# Antibody design against an archaeal YhbY family RNA-binding protein

The binder, an antibody Fv, covers a surface of this archaeal YhbY family protein made of a β-strand, a helix and neighboring loops.

Target: MVDKTTRKEIITSLGPETPSVIIGRNGLTQAVVDEIASQLKKKGAIKISLHPSIEHRDSFVETLCKSTDAELVDLRGRKAILYRKR

Starting design: VH: QVQLQQSGPGLVKPSQTLSLTCGISGDSISISSTTWNWLRQSPSRGLEWLGRTRYNNKWLNDYAVSMKSRITINPDTSRNQFSLQLNSVTPEDTAVYYCARATIPSGGFLDYVIAVWGRGTLVTVSS VL: QSVLTQPPSASGTPGQRVTISCSGSSSNIEREGVNWYQQVPGKPPKLLIYYNNRRPSGVSDRFSGSKSGTSASLAISGLQSEDEADYYCEAWDSSLSGWVFGGGTKLTVL

Structure prediction before any mutation:
């Protein structure tokens, strides 16, 4: 569970940034999950955009976080910030 | 390095079936992060995507809407190749046909991008 | 008629910057990323830019891309004679359920 200070720092850093990770129209394939997990391991936090065809964004992001052992820091519109300690 | 080797006849008569094969070296056809595509290019129509086959616990196919009624793409895992069959051809099907590999790039765009193309095979449909 | 519209030709002299436009619609470029391909005569297309402005490994930083609304643009800076080729834009189209291409732009280096 990410603490409030770390959460604020991540949002301040990545909030204004263009997403570096783009999830396409094919959604969560195992290859997508593996790549996101790899980037989280390297960077700790990433900003993701979701393709317009992805419905039920809260549920989608919840599944993504579970699959990558990540925490949701922020979800606004079609952009999410994920964090994984390490 | 993944390389694609195309083979098949260069001349097909109208109403017959066009058949092409694409061999894969340097990777397995069964890699789940990859799709195996057929495209074609002609002066009158330009570049056209025809369809693909892909493996995700089972073999799945996606075909361009305009082609669905005439096209079949089949994997052959034992020979590490995939084929194109296009039925009932007309002279409008004359084109250079390409097989192509699409993968998820490592730079943060997490969907398929066509990055490896075969050399192309000119198929002429003529009496 | 190609689904995406490109000028049929473009030209420049060595060292100049050239742009090639690609016009689409709400069913493709507006919603989807745009890819660019370079095709030298007699060879298959080669991926040059993916998802609007990203370069695959091995592609010179002289090539850049951008997208706004339903339009995209490829820019080539420091033009060289080896850049003489055909250039195609490509995007997924939700109405046609497939990748669609521009008609191509023949770039001549004078």

Every structure and binding outcome here comes from computational prediction, not measurement. Numbering is sequential along each chain, and binder residues are marked VH or VL. Each candidate is built from and compared with the baseline, the best design so far.

## VH L110→I and VL Y51→H

VH L110 nestles among target V21, V32, E35 and I36 and pairs backbones with target I22, which VL Y51 also contacts. Verdict on these changes?

Prediction: Detrimental. No reliable pose emerges. Branching near the backbone may make isoleucine a poorer fit, but histidine could also cover target I22 less well.

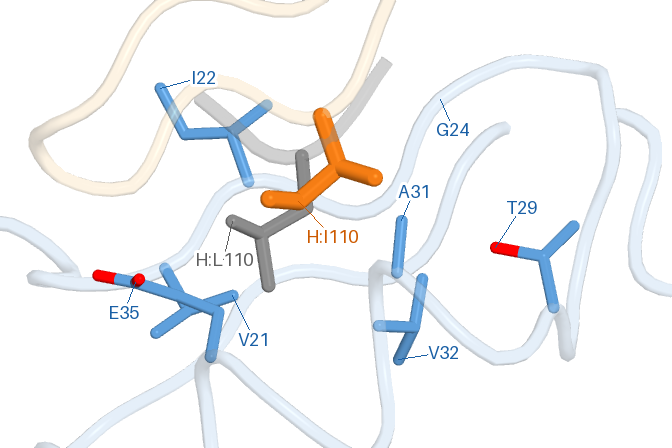
VH L110→I beside target V21, V32 and E35, with the old side chain gray, the new orange and the target blue. Here and below, any dashes link polar atoms that lie close in one sampled model; some don't hold up in repeat predictions, and the text doesn't count them.

## VH G108→D and VH D111→S

VH G108 pairs backbones with target I22. VH D111 lies against target G24, hydrogen-bonds to R25 and N26, and forms a salt bridge with R25. How would these changes alter the interaction?

Prediction: They would weaken it greatly, leaving the pose uncertain. Serine probably cannot reproduce aspartate's polar network, though VH D108 may also contribute.

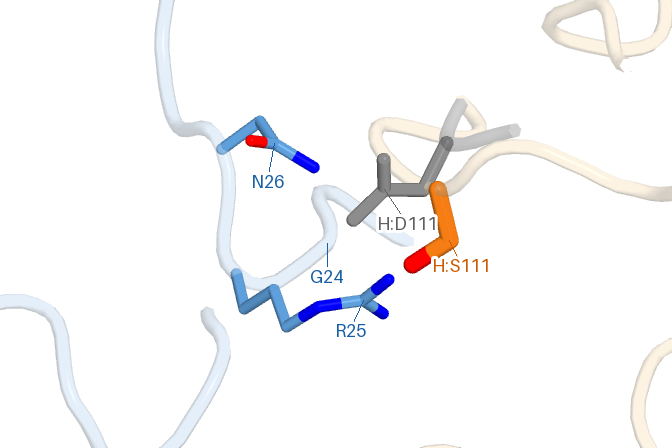
VH D111→S, overlaid on the baseline pose, with target G24, R25 and N26.

## VH D111→I, VH A115→S and VL E32→T

VH D111 holds the target's G24–N26 loop, VH A115 has no consistent contact, and VL E32 hydrogen-bonds to target H51. True or false: this candidate would outperform the baseline?

Prediction: False, it would fall far short, with no dependable pose. Isoleucine's side chain cannot hydrogen-bond, and threonine may not reach target H51.

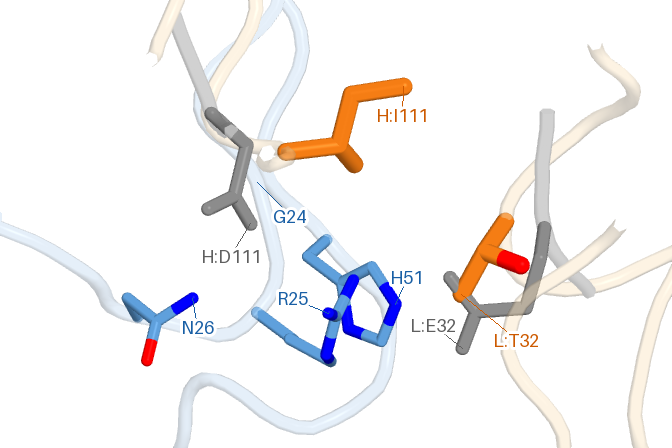
VH D111→I and VL E32→T, overlaid on the baseline pose, with target G24–N26 and H51.

## VH I104→L and VH D111→S

VH I104 grazes target T29, A31 and V32, while VH D111 bonds to target R25 and N26. How would these changes affect engagement?

Prediction: They weaken it sharply, and the pose is unresolved. Losing aspartate seems a likelier cause than the conservative leucine change, but neither is isolated.

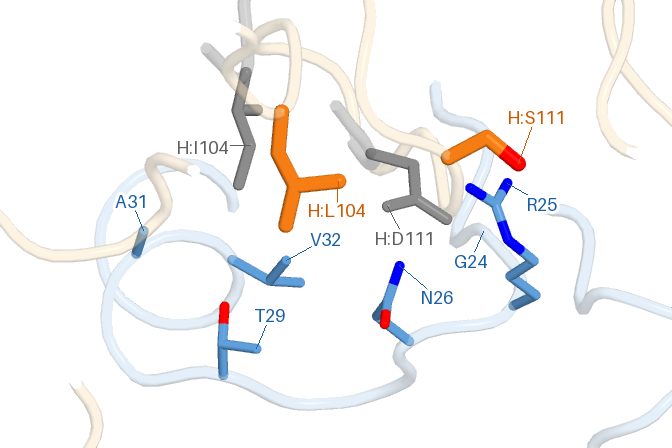
VH I104→L and VH D111→S, overlaid on the baseline pose, with target R25, N26, A31 and V32.

## VH G108→D and VH D111→I

VH G108 bonds to the target's strand and VH D111 to the following loop. Verdict on this pair?

Prediction: Strongly detrimental. The binder has no reliable placement. Isoleucine may leave the loop's polar groups unpartnered, and the separate effect of VH D108 remains unknown.

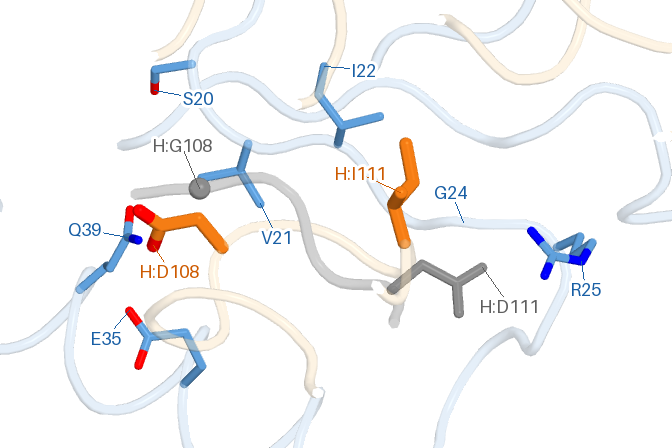
VH G108→D and VH D111→I, overlaid on the baseline pose, with target I22, G24 and R25.

## VH D111→R, VL E32→F and VL R54→W

VH D111 pairs with target R25, VL E32 bonds to target H51, and VL R54 brushes target I22. How would these changes alter the interaction?

Prediction: They would weaken it greatly. No trustworthy pose appears. Arginine may repel target R25, and phenylalanine cannot preserve glutamate's hydrogen bond.

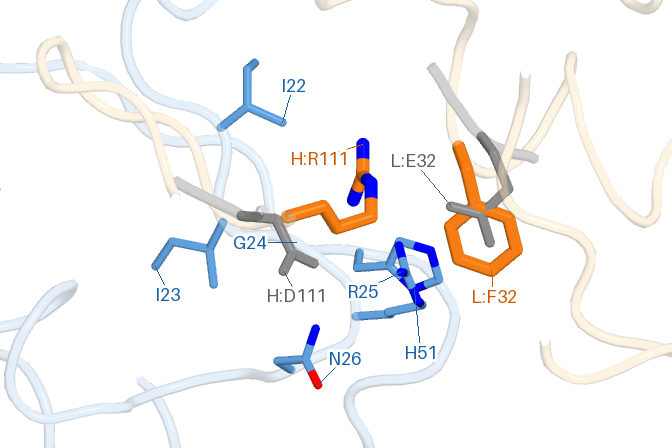
VH D111→R and VL E32→F, overlaid on the baseline pose, with target R25, N26 and H51.

## VH G107→S and VH F109→Y

VH G107 skims target S20, and VH F109 rests against target I22. True or false: this candidate would outperform the baseline?

Prediction: True, and it becomes the baseline. Tyrosine keeps the I22 contact, serine has no stable partner, and VH D111 loses some contact with target N26. The contacts do not explain the gain.

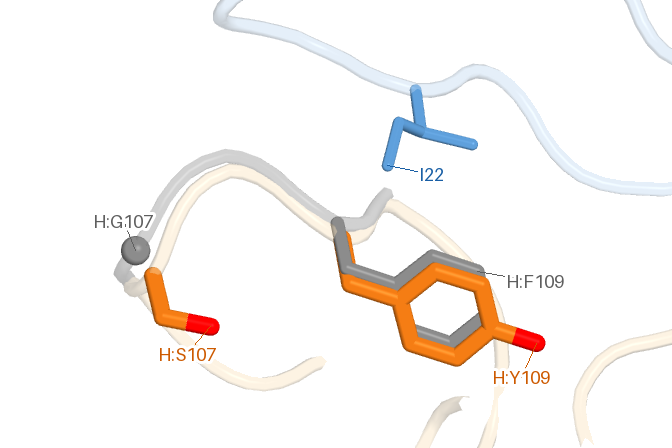
VH G107→S and VH F109→Y with target I22.

## VH Y109→G, VL R31→K and VL E32→Y

VH Y109 covers target I22, VL R31 lightly touches target H51–S53, and VL E32 lies against and bonds to target H51. How would these changes affect engagement?

Prediction: They weaken it severely, and the pose is uncertain. Glycine removes a ring and may loosen CDR-H3, though the VL changes could also matter.

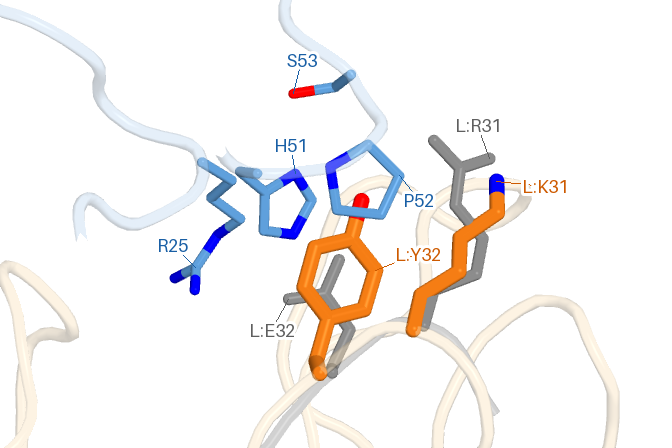
VL R31→K and VL E32→Y, overlaid on the baseline pose, with target R25 and H51–S53.

## VH I29→V, VH G108→R and VL R54→Y

VH I29 has no consistent contact, VH G108 pairs backbones with target I22, and VL R54 grazes that same residue. Verdict on these changes?

Prediction: Strongly beneficial, and all are carried forward. The changed residues keep similar contacts. Elsewhere, VH I104 settles against target A31, the VH S107 backbone bonds to target Q39, and VH D111 regains its bond to the target N26 backbone. VH R52 also no longer crowds the like-charged target R25. Better overall seating may explain the gain, with no single change isolated.

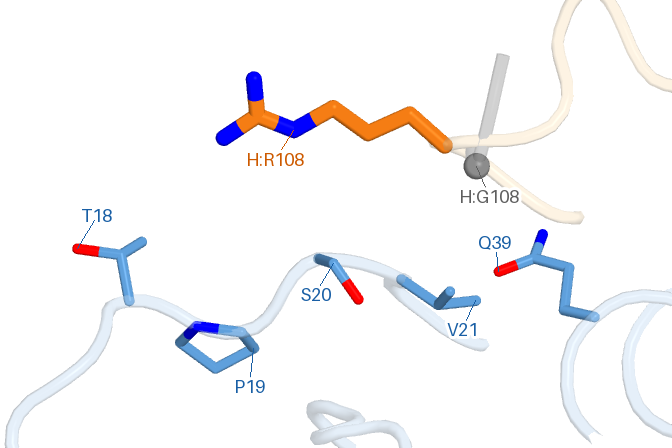
VH G108→R with target T18–V21 and Q39.

## VH I104→F and VH D111→W

VH I104 contacts target A31, and VH D111 hydrogen-bonds to target R25 and N26. How would these changes alter the interaction?

Prediction: They would likely leave its strength unchanged, so the baseline stays. Tryptophan loses those bonds but lies against target I22 and G24, while phenylalanine contacts target A31 and V32. VH N56 and VH R108 gain bonds to the target backbone, although VH Y112 and VL Y51 lose some packing. Gains and losses plausibly cancel.

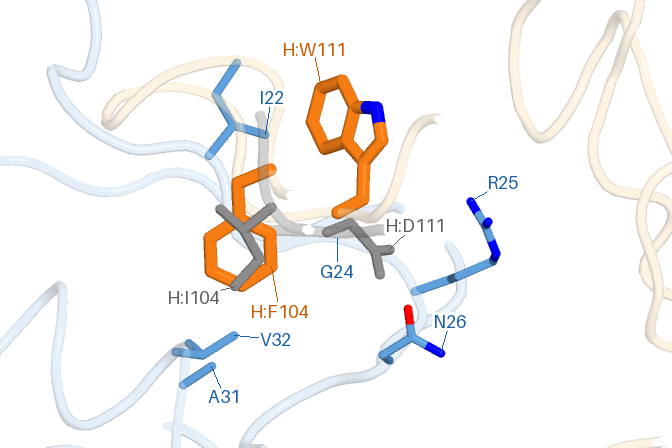
VH I104→F and VH D111→W with target I22, G24, A31 and V32.

## VH I104→M and VH D111→Y

VH I104 again starts against target A31, and VH D111 against the target's G24–N26 loop. True or false: this candidate would outperform the baseline?

Prediction: False, it would underperform badly. Methionine contacts target A31 and V32, and VH Y112 bonds to target T29, but VH Y111 retains only target G24. Aspartate's lost bonds apparently receive too little compensation.

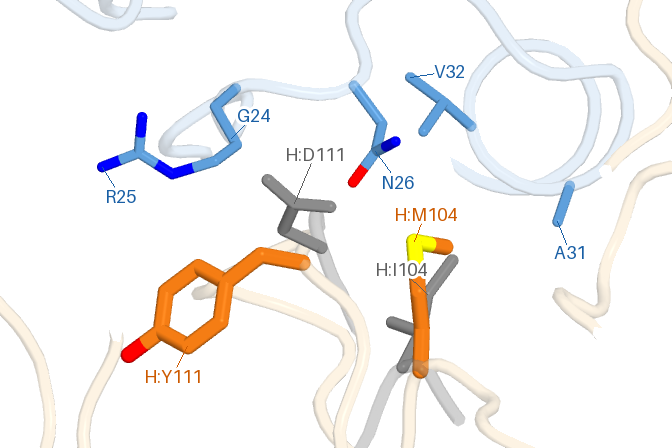
VH I104→M and VH D111→Y with target G24–N26, A31 and V32.

## VH Y109→F and VH D111→G

VH Y109 covers target I22, and VH D111 bonds to target R25 and N26. How would these changes affect engagement?

Prediction: They weaken it sharply, with no reliable pose. Phenylalanine contacts I22 in the starting design, so removing aspartate's side chain is the likelier cause.

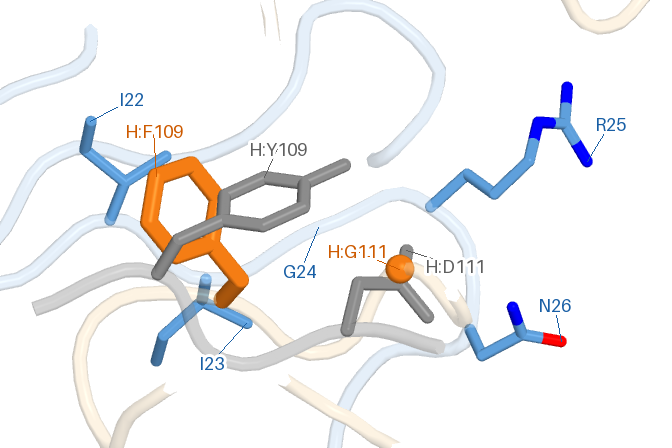
VH Y109→F and VH D111→G, overlaid on the baseline pose, with target I22–N26.

## VH S32→I, VH R54→G and VH R108→K

VH S32 brushes target Q30 and A31, VH R54 has no stable partner, and VH R108 pairs backbones with target I22. Verdict on these changes?

Prediction: Neutral, and the baseline stays. Lysine preserves the backbone bond. Isoleucine meets target Q30 and VH N56 engages target T29 and Q30, perhaps offset by VH Y112 losing target N26.

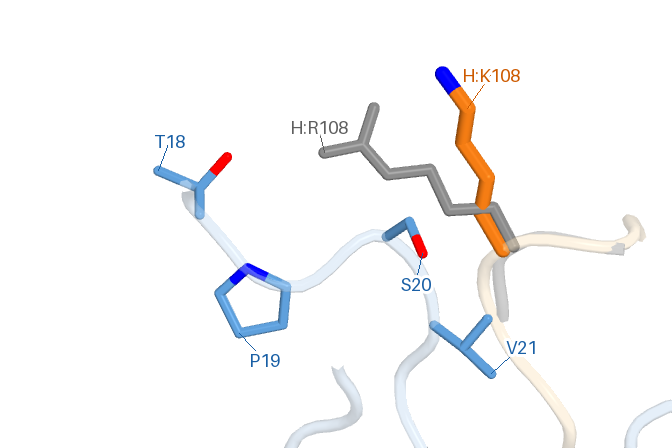
VH R108→K with target T18–V21.

## VH I31→S and VH T34→S

Neither of these CDR-H1 residues consistently touches the target. How would the changes alter the interaction?

Prediction: They would strengthen it, and both join the baseline. The serines make no lasting contact, but VH N56 now rests against target T29 and bonds to the Q30 backbone, while VH Y112 bonds to target T29. Smaller side chains may let neighboring loops settle closer.

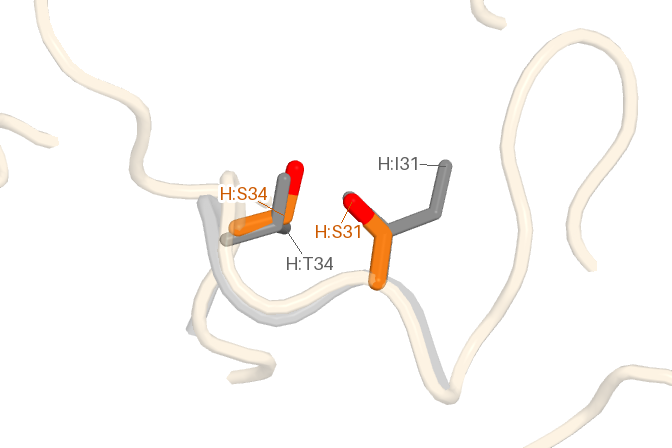
VH I31→S and VH T34→S, with no target residue near enough to draw.

## VH L110→Y and VL Y54→H

VH L110 sits among target V21, V32, E35 and I36 and pairs backbones with I22 and G24. VL Y54 now lies against target I22. True or false: this candidate would outperform the baseline?

Prediction: False, it would trail far behind, without a dependable pose. Tyrosine may be too bulky for leucine's niche, and histidine may cover target I22 less well.

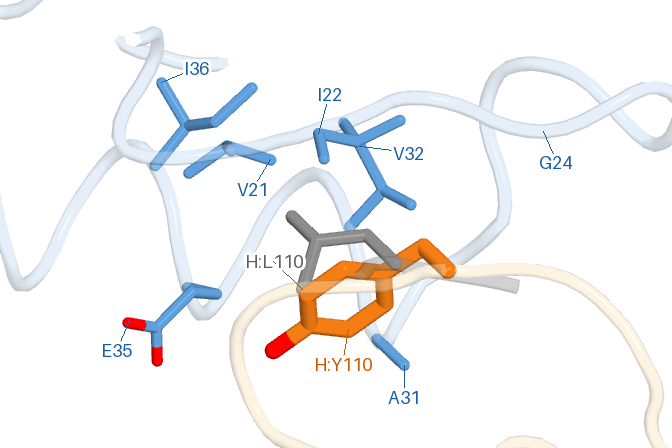
VH L110→Y with target V21, V32, E35 and I36.

## VH S32→L and VH Y112→S

VH S32 skims target T29–A31. VH Y112 leans on target N26 and T29, hydrogen-bonding to the latter. How would these changes affect engagement?

Prediction: They weaken it greatly. Leucine reaches target Q30, but VH S112 has no lasting contact. Losing the ring probably outweighs that gain.

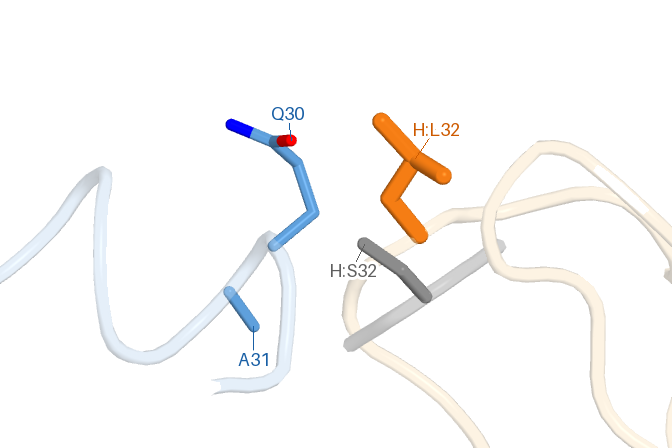
VH S32→L with target Q30 and A31.

## What this target wants

The best design carries VH I29→V, I31→S, T34→S, G107→S, G108→R and F109→Y, plus VL R54→Y. It has a confidently modelled interface and is predicted to bind far better than the start.

Final design: VH: QVQLQQSGPGLVKPSQTLSLTCGISGDSVSSSSSTWNWLRQSPSRGLEWLGRTRYNNKWLNDYAVSMKSRITINPDTSRNQFSLQLNSVTPEDTAVYYCARATIPSSRYLDYVIAVWGRGTLVTVSS VL: QSVLTQPPSASGTPGQRVTISCSGSSSNIEREGVNWYQQVPGKPPKLLIYYNNYRPSGVSDRFSGSKSGTSASLAISGLQSEDEADYYCEAWDSSLSGWVFGGGTKLTVL

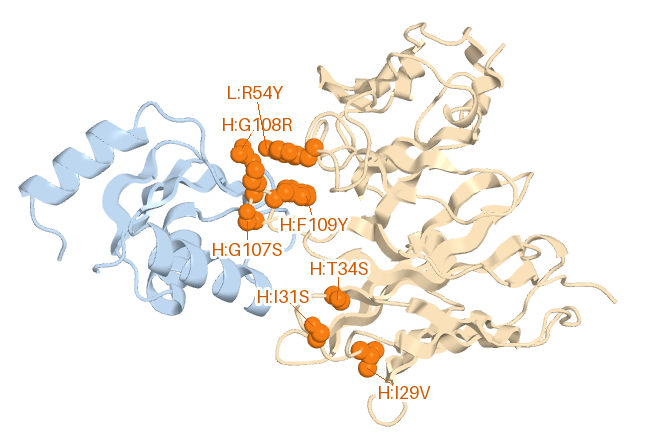
The whole final complex, with the target pale blue, the binder pale orange and side chains that differ from the start as orange spheres.

The predictions favor a CDR-H3 that pairs backbones with target I22 and G24 through VH 108 and 110. They favor leucine at VH 110 between strand and helix, aspartate at VH 111 for the target's G24–N26 loop, and tyrosine at VH 112 against target N26 and T29. Aromatic rings at VH 109, VL 51 and VL 54 cover target I22, while VL E32 partners target R25 and H51. Arginine or lysine appears to suit VH 108, and serines at VH 31 and 34 seem to help indirectly.

The predictions disfavor candidates that reshape VH L110, strip the ring from VH 109 or 112, or replace VL E32 or VH D111. Among the VH D111 replacements, only tryptophan, alongside VH I104→F, holds level. Because every candidate combines changes, these preferences for individual positions remain inferences.